# Questions at a basic loop: an antibody Fv against integration host factor subunit alpha

The most distinctive residue of this site is an arginine in a short loop, with two lysines just after it where a helix begins. Past them, the helix offers an acidic residue and a tyrosine. The target is integration host factor subunit alpha, a bacterial DNA-bending protein, and the binder is an antibody Fv with a heavy chain (HC) and a light chain (LC).

Target sequence: MKKSEFAAMVAERAGIRKKDAEYIVDLTFRCLSDALAQGERVSVSGFGVFETRERAARTGRVPSTGEQIEIPAAQVPVFKPAKQLKEKVNPS
Starting binder, HC then LC: VH: QVQLVESGGGLVQPGGSLRLSCAASGLTLSNYNMNWVRQAPGKGLEWVSVILKSGNIKYADSVKGRFTISRHNSKNTLYLEMNSLRPEDTAVYYCAREDSGEHYAMDVWGQGTTVTVSS VL: DIQLTQSPSSLSASVGDRVTITCQASQDVSNHLNWYQQKPGKAPKLLIYDISNLHTGVPSRFSASGSGTDFTFTISSLQPEDIATYYCQHDLLIGNIYPTFGGGTKVEIK

The arginine is R17, the lysines K18 and K19, and the helix residues D20, E22, Y23 and I24. Residues tagged HC or LC are the binder's; untagged ones are the target's. Numbers run sequentially along each chain. Structures and binding effects here are all computed, not measured. Each mutant is compared with the parent, the best design so far.

## The light chain across K19 and Y23

Problem: Would S to K at position 54 of HC, together with D to N at 28, N to D at 31 and D to R at 91 of LC, strengthen how the binder grips the target?

Solution: No, the grip is predicted to weaken greatly, and the parent stays. In the parent, LC D91 (CDR-L3) makes a backbone hydrogen bond to R17, and LC D28 (CDR-L1) makes one to Y23 plus a salt bridge with R30. HC S54 and LC N31 only just reach G15 and K19. The mutant has no reliable modelled placement, so its new contacts can't be read. One likely problem is R91, which brings positive charge to a basic patch.

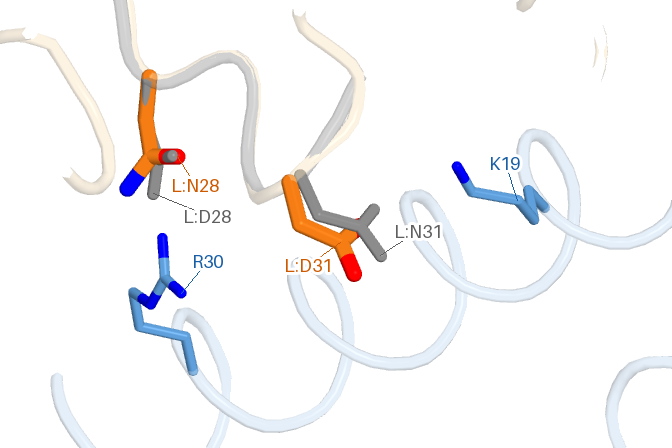
LC N31D and D28N laid onto the parent's pose, with old side chains gray, new ones orange, and target residues K19 and R30 blue. Throughout, dashed lines are the polar contacts of just the one model drawn; the text goes by what most predictions agree on, which may be fewer bonds.

Problem: Is this a worse binder than the parent after K to R at 58, G to S at 101 and E to S at 102 of HC, with I to V at 94 of LC?

Solution: No, it is predicted to bind about the same, and the parent stays. HC E102 (CDR-H3) gives up its salt bridge with K18, and S102 finds no steady replacement. LC V94 (CDR-L3) still packs against D20, Y23 and I24, as I94 did. Positions 58 and 101 have no steady contact before or after. LC S30 also loses its packing on Y23. Perhaps the E102 salt bridge adds little, though the other mutations could be masking a cost.

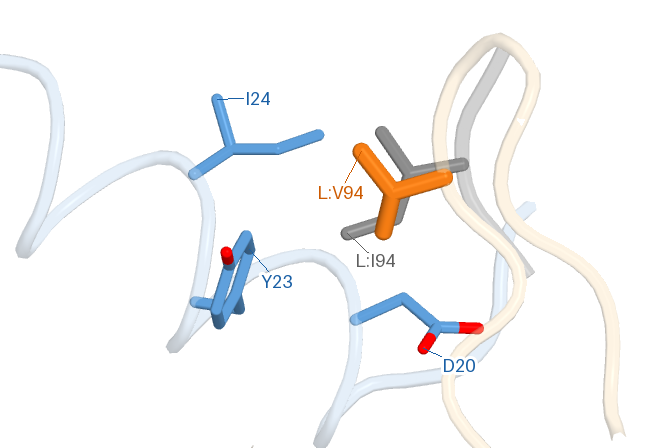
LC I94V beside target residues D20, Y23 and I24.

Problem: If you have time, could you check whether S to D at 100, H to K at 103 and A to G at 105 of HC, with H to Y at 32 of LC, give the target a stronger partner than the parent?

Solution: Yes, a stronger partner is predicted, and this mutant becomes the parent. HC S100 (CDR-H3) had no steady contact; D100 packs against R17 and K18, and its side chain hydrogen-bonds to the backbone of K18. LC H32 (CDR-L1) bonded to the backbone of K19 and packed on K19 and D20; Y32 bonds to the backbones of K19 and Y23 and packs on both residues. K103 makes no steady contact, and G105 only grazes K19. Elsewhere, LC D91 gains a salt bridge with K19 and HC L52 gains packing on I16, while HC E102 loses its salt bridge and HC Y104 loses contacts with R17 and K18. An acidic D100 plausibly suits the basic patch, but the gain can't be assigned to one mutation.

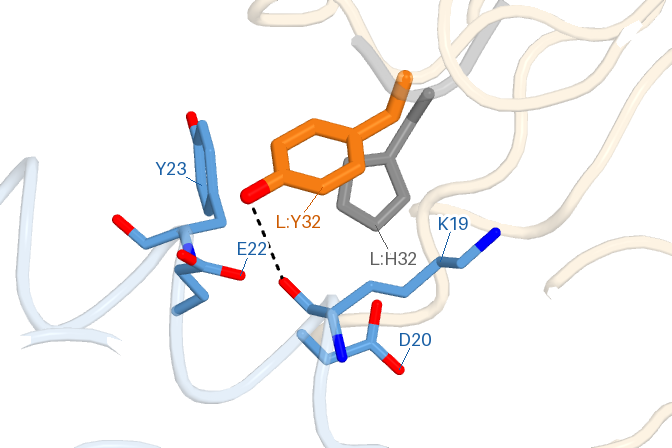
LC H32Y beside target residues K19, D20, E22 and Y23.

## The two chains around R17

Problem: Say whether N to R at 33, G to Y at 101 and Y to L at 104 of HC, with S to R at 30 of LC, hurt or help the binder's binding to the target.

Solution: They hurt, by a large predicted margin, so the parent stays. HC Y104 packs on K19 and LC S30 packs on Y23, whereas HC N33 (CDR-H1) and HC G101 make only marginal contact with R17 and K18. The model cannot settle this mutant on the site. R33 would put like charge near R17, a probable handicap.

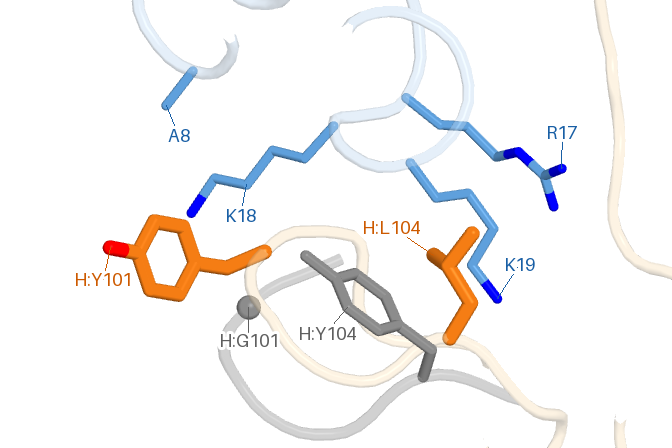
HC G101Y and Y104L laid onto the parent's pose, with target residues A8, R17, K18 and K19.

Problem: Would E to D at 98 and D to S at 100 of HC, with Y to H at 32 and D to L at 91 of LC, strengthen the binder's hold?

Solution: No, the hold is predicted to become far weaker, and the parent stays. All four positions are busy. HC E98 (CDR-H3) forms a salt bridge with R17, HC D100 holds R17 and K18, LC Y32 holds K19 and Y23, and LC D91 bridges to both R17 and K19. The mutant has no dependable pose. Losing the negative charges at HC 100 and LC 91 probably matters, but their separate shares are unknown.

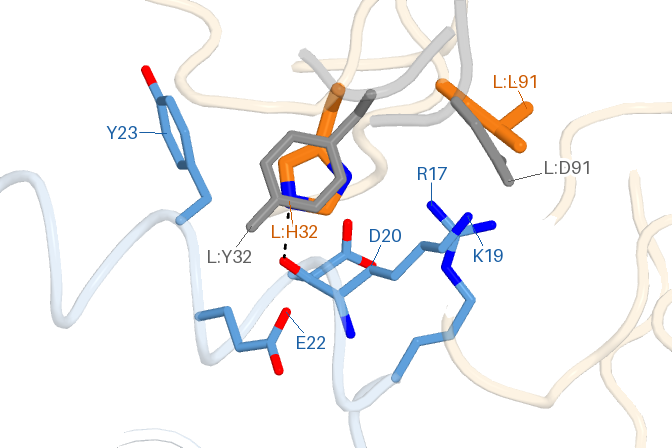
LC Y32H and D91L, with target residues R17, K19, D20, E22 and Y23.

Problem: Is the binder worse than the parent after N to H at 56 and D to S at 100 of HC, with D to E at 91 and I to F at 94 of LC?

Solution: Yes, it is predicted to bind much worse, and the parent stays. HC N56 (CDR-H2) uses its side chain to hydrogen-bond to the backbone of G15. LC I94 packs against D20, Y23 and I24, where F94 would be bulkier. D91E keeps its charge but is longer, and D100S drops a charge facing R17 and K18. No trustworthy arrangement emerges, so any of these changes could be to blame.

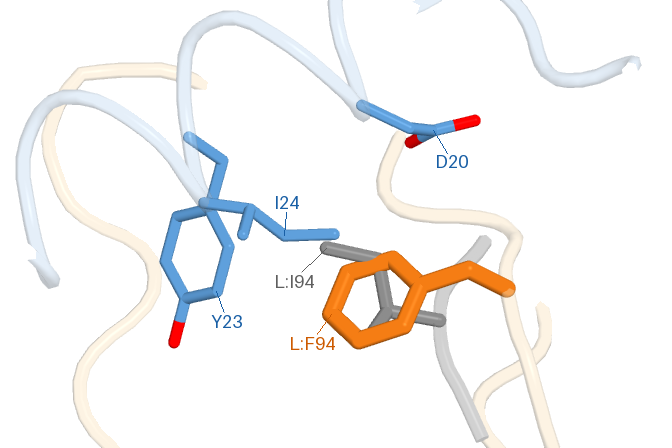
LC I94F beside target residues D20, Y23 and I24.

Problem: Could you check whether L to H at 52 of HC, with Y to N at 32 and D to E at 91 of LC, gives the target a stronger partner than the parent?

Solution: No, a much weaker one is predicted, and the parent stays. HC L52 (CDR-H2) packs on I16 and R17, and the more polar H52 is probably a poorer match for I16. N32 gives up the aromatic ring that packs on K19 and Y23, while E91 keeps the negative charge. The mutant's position on the target is too uncertain to show which loss counts most.

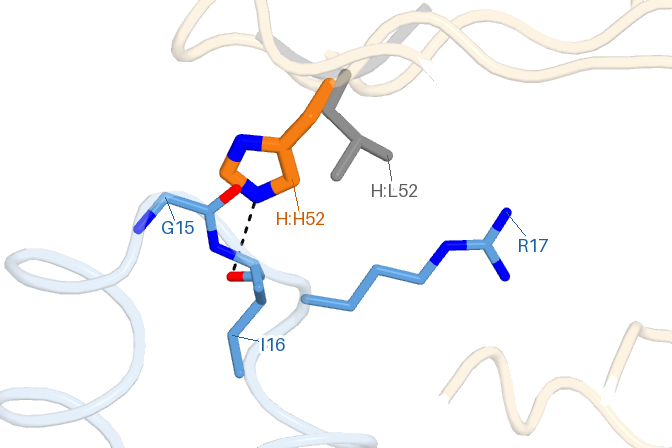
HC L52H beside target residues G15, I16 and R17.

## From the lysines down to the helix

Problem: Say whether N to D at 33 of HC, with D to E at 28 and I to V at 94 of LC, hurts or helps binding.

Solution: It helps, according to the prediction, and this mutant becomes the parent. The mutated positions themselves change little: HC D33 still only brushes R17, LC E28 has no steady contact, as D28 had none, and V94 keeps I94's packing. Elsewhere, HC E98 gains a salt bridge with K19 and HC K103 gains one with E22, while LC D50 loses its bridge to K19 and LC L93 its packing on R17. Extra negative charge near R17 may contribute, but the contacts don't single out a cause.

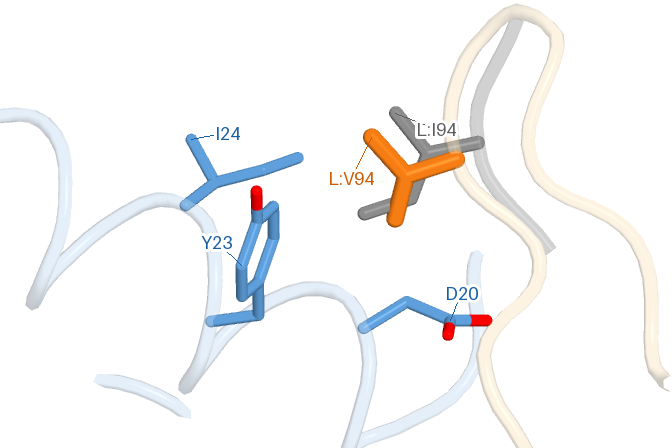
LC I94V beside target residues D20, Y23 and I24.

Problem: Would D to E at 33 and E to R at 98 of HC, with D to E at 91 and L to E at 93 of LC, tighten the grip?

Solution: No, the grip is predicted to loosen severely, and the parent stays. HC E98 packs on R17 and bridges to R17 and K19; R98 would replace that attraction with likely repulsion. LC L93 makes a backbone hydrogen bond to D20, and D33 and D91 both lie near R17. The modelled complex gives no firm new contacts to compare.

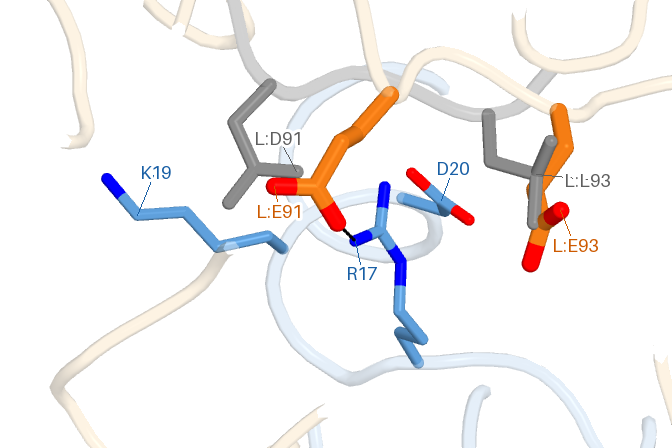
LC D91E and L93E, with target residues R17, K19 and D20.

Problem: Is this a worse binder than the parent after N to T at 56 and G to N at 101 of HC, with Y to W at 32 and L to T at 92 of LC?

Solution: Yes, it is predicted to bind worse, and the parent stays. Many contacts survive: HC T56 still bonds to the backbone of G15, and LC T92 still packs on Y23. HC N101 even gains a hydrogen bond to K18, and LC E28 a salt bridge with R30. But W32 loses Y32's bond to the backbone of Y23, packing on K19 and E22 instead, and HC E98 no longer packs on R17. T92 also offers less greasy surface than L92, a possible part of the cost.

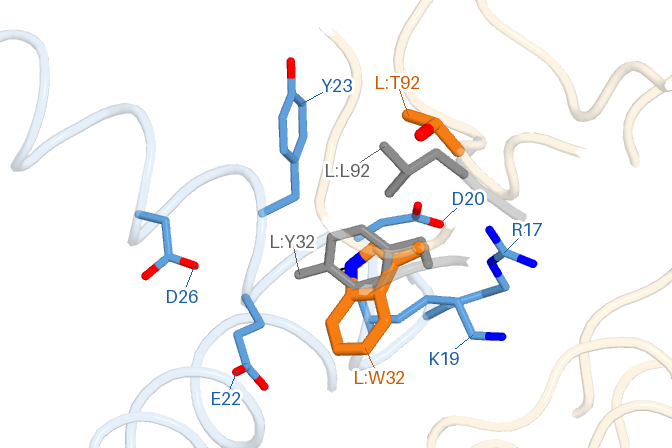
LC Y32W and L92T, with target residues R17, K19, D20, E22, Y23 and D26.

Problem: Might K to R at 58, G to S at 101 and Y to E at 104 of HC, with L to N at 93 of LC, make a stronger partner than the parent?

Solution: Yes, a stronger partner is predicted, and this mutant becomes the parent. HC Y104 barely met K19; E104 makes a backbone hydrogen bond to it. LC N93 keeps L93's backbone bond to D20. HC R58 has no steady contact and S101 only skims K18, much as before. HC K103 now packs on K18 and makes a backbone bond to K19, and LC I97 packs on Y23, though HC E98 loses its packing on R17 and its bridge to K19. Negative charge at 104 plausibly suits the nearby lysine, but the mutations were not separated.

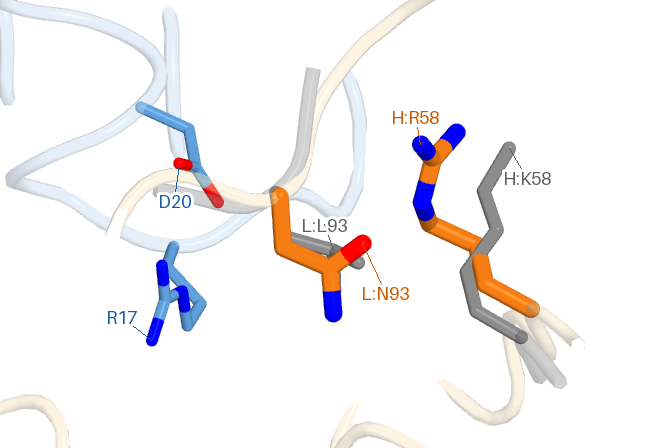
LC L93N and HC K58R, with target residues R17 and D20.

## Both chains over the whole patch

Problem: Say whether S to E at 101 and G to E at 105 of HC, with D to A at 91 and V to K at 94 of LC, hurts or helps.

Solution: It hurts, with a large predicted loss, and the parent stays. The two new glutamates would sit near K18 and K19, where their charge looks suitable, yet they don't rescue the mutant. A91 loses the charge that bridges to R17 and K19, and K94 puts a charged chain where V94 packs on D20, Y23 and I24. With no convincing pose, the losses can't be ranked.

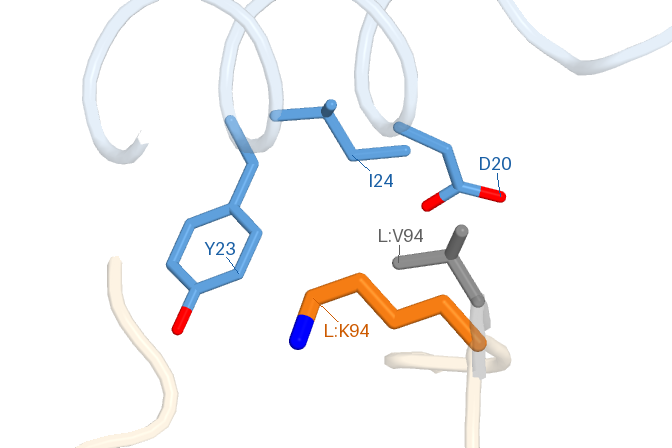
LC V94K beside target residues D20, Y23 and I24.

Problem: Would E to R at 98 and D to N at 100 of HC, with Y to W at 32 and L to E at 92 of LC, strengthen binding?

Solution: No, binding is predicted to be far weaker, and the parent stays. HC E98 bridges to R17, and HC D100 holds R17 and K18. LC Y32 now bonds to the backbone of K19 and to E22, and LC L92 packs on Y23. Reversing the charge at 98 probably repels R17. The model offers no secure docking for the mutant.

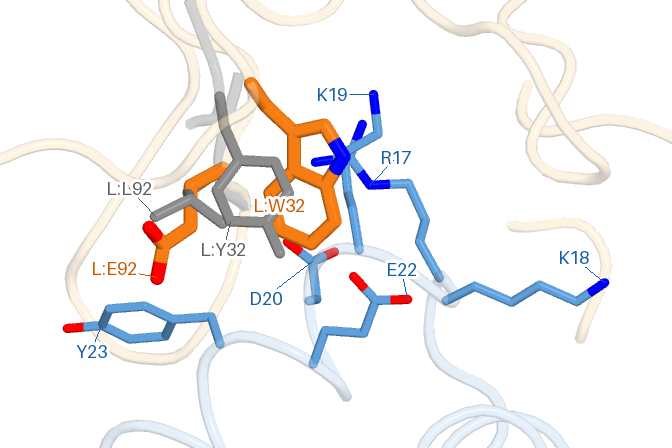
LC Y32W and L92E laid onto the parent's pose, with target residues R17, K18, K19, D20, E22 and Y23.

Problem: Is the binder worse than the parent after D to F at 33, L to F at 52, S to A at 54 and D to K at 100, all in HC?

Solution: Yes, it is predicted to bind worse, and the parent stays. F33 gains packing on G15, I16 and R17, and HC E102 packs on R17 and K18. Against that, F52 keeps I16 but loses R17, A54 loses S54's hydrogen bond to the backbone of G15, and K100 has no steady contact at all. HC N56 also loses its bond to G15. K100's positive charge beside R17 and K18 is a likely drawback.

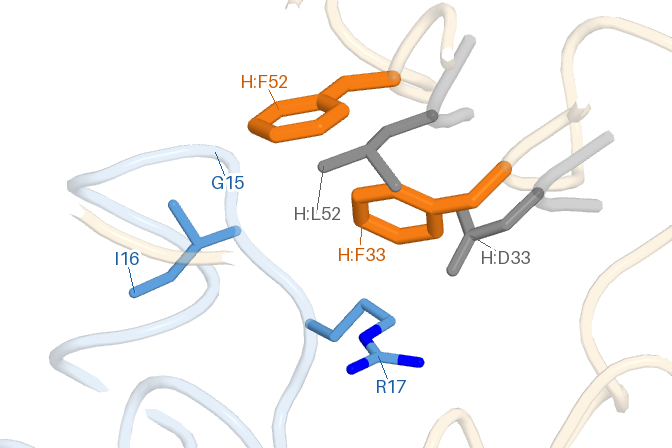
HC L52F and D33F, with target residues G15, I16 and R17.

Problem: Does D to N at 100 of HC, with D to T at 91, L to E at 92 and V to T at 94 of LC, give the target a stronger partner than the parent?

Solution: No, a far weaker one is predicted, and the parent stays. N100 and T91 each remove a negative charge facing the basic residues, while E92 and T94 put more polar side chains where L92 and V94 pack on the helix. Both kinds of change may cost binding, but the uncertain pose leaves their shares open.

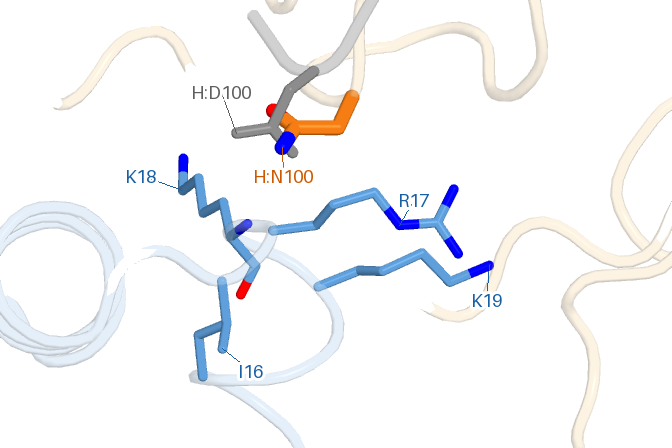
HC D100N, with target residues I16, R17, K18 and K19.

Problem: Say whether L to M at 52 of HC, with Y to N at 32 and I to F at 97 of LC, hurts or helps.

Solution: It hurts, and the predicted loss is large, so the parent stays. M52 packs on R17 but no longer on I16. N32 merely approaches K19, without Y32's hydrogen bonds to K19 and E22. F97 still packs on Y23. HC E98 gains a bridge to K19, but LC D91 loses its bridge to R17. The smaller, non-aromatic N32 probably accounts for some of the loss.

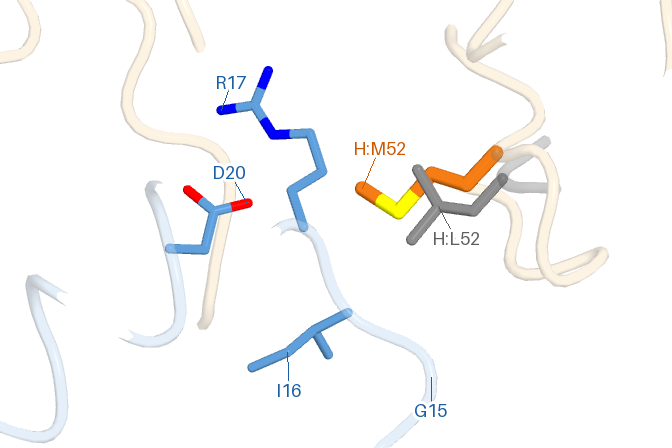
HC L52M, with target residues G15, I16, R17 and D20.

Problem: Would L to F at 52, D to V at 100 and K to Y at 103 of HC, with N to L at 93 of LC, improve the grip?

Solution: No, it is predicted to be much poorer, and the parent stays. V100 has no charge to offer R17 and K18, and Y103 cannot replace K103's salt bridge with E22. L52 packs on I16 and R17, and LC N93 makes a backbone bond to D20. The mutant's placement is unresolved, but the lost charges are a reasonable suspect.

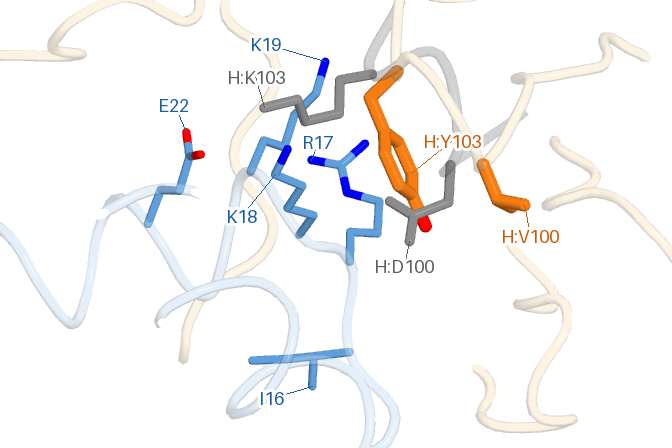
HC K103Y and D100V, with target residues I16, R17, K18, K19 and E22.

The best design overall is therefore the mutant that brought in HC E104 and LC N93. It is predicted to bind far better than the starting binder, with moderate confidence in its modelled interface.

Final binder, HC then LC: VH: QVQLVESGGGLVQPGGSLRLSCAASGLTLSNYDMNWVRQAPGKGLEWVSVILKSGNIRYADSVKGRFTISRHNSKNTLYLEMNSLRPEDTAVYYCAREDDSEKEGMDVWGQGTTVTVSS VL: DIQLTQSPSSLSASVGDRVTITCQASQEVSNYLNWYQQKPGKAPKLLIYDISNLHTGVPSRFSASGSGTDFTFTISSLQPEDIATYYCQHDLNVGNIYPTFGGGTKVEIK

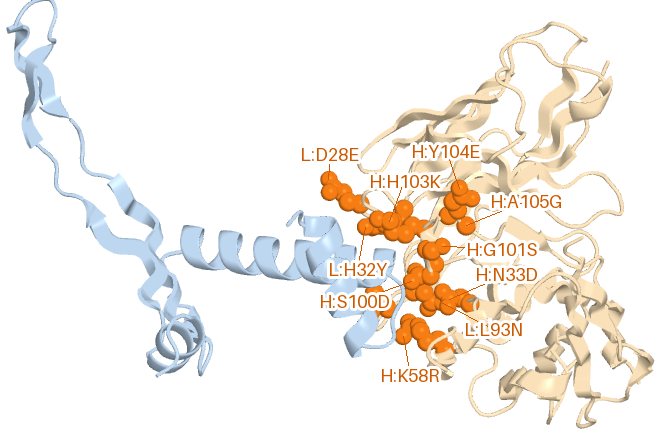
The whole final complex, with the target pale blue, the binder pale orange, and side chains that differ from the start as orange spheres.

## What this target wants from a binder

The predictions favor negative charge around R17, K18 and K19. HC E98, HC D100 and LC D91 carry this role, and every replacement tried at these positions in the improved parents came out worse, though always alongside other mutations. Even swapping D and E never appeared in a better mutant at HC 98 or LC 91. Avoid positive charge facing this patch. HC K103 is an exception: it also reaches the acidic E22.

They favor Y at LC 32; H, N and W all appeared only in weaker mutants once Y was in place. Along the helix, LC 92 favors L, and LC 94 favors a compact greasy side chain, with I and V both tolerated and F, K and T found only in losing combinations. HC L52 suits I16 and R17 better than H, F or M appear to. Small polar side chains at HC 54 and 56 suit the backbone around G15.

Most of these lessons come from mutations made together, so they are leanings to test one at a time, not settled rules.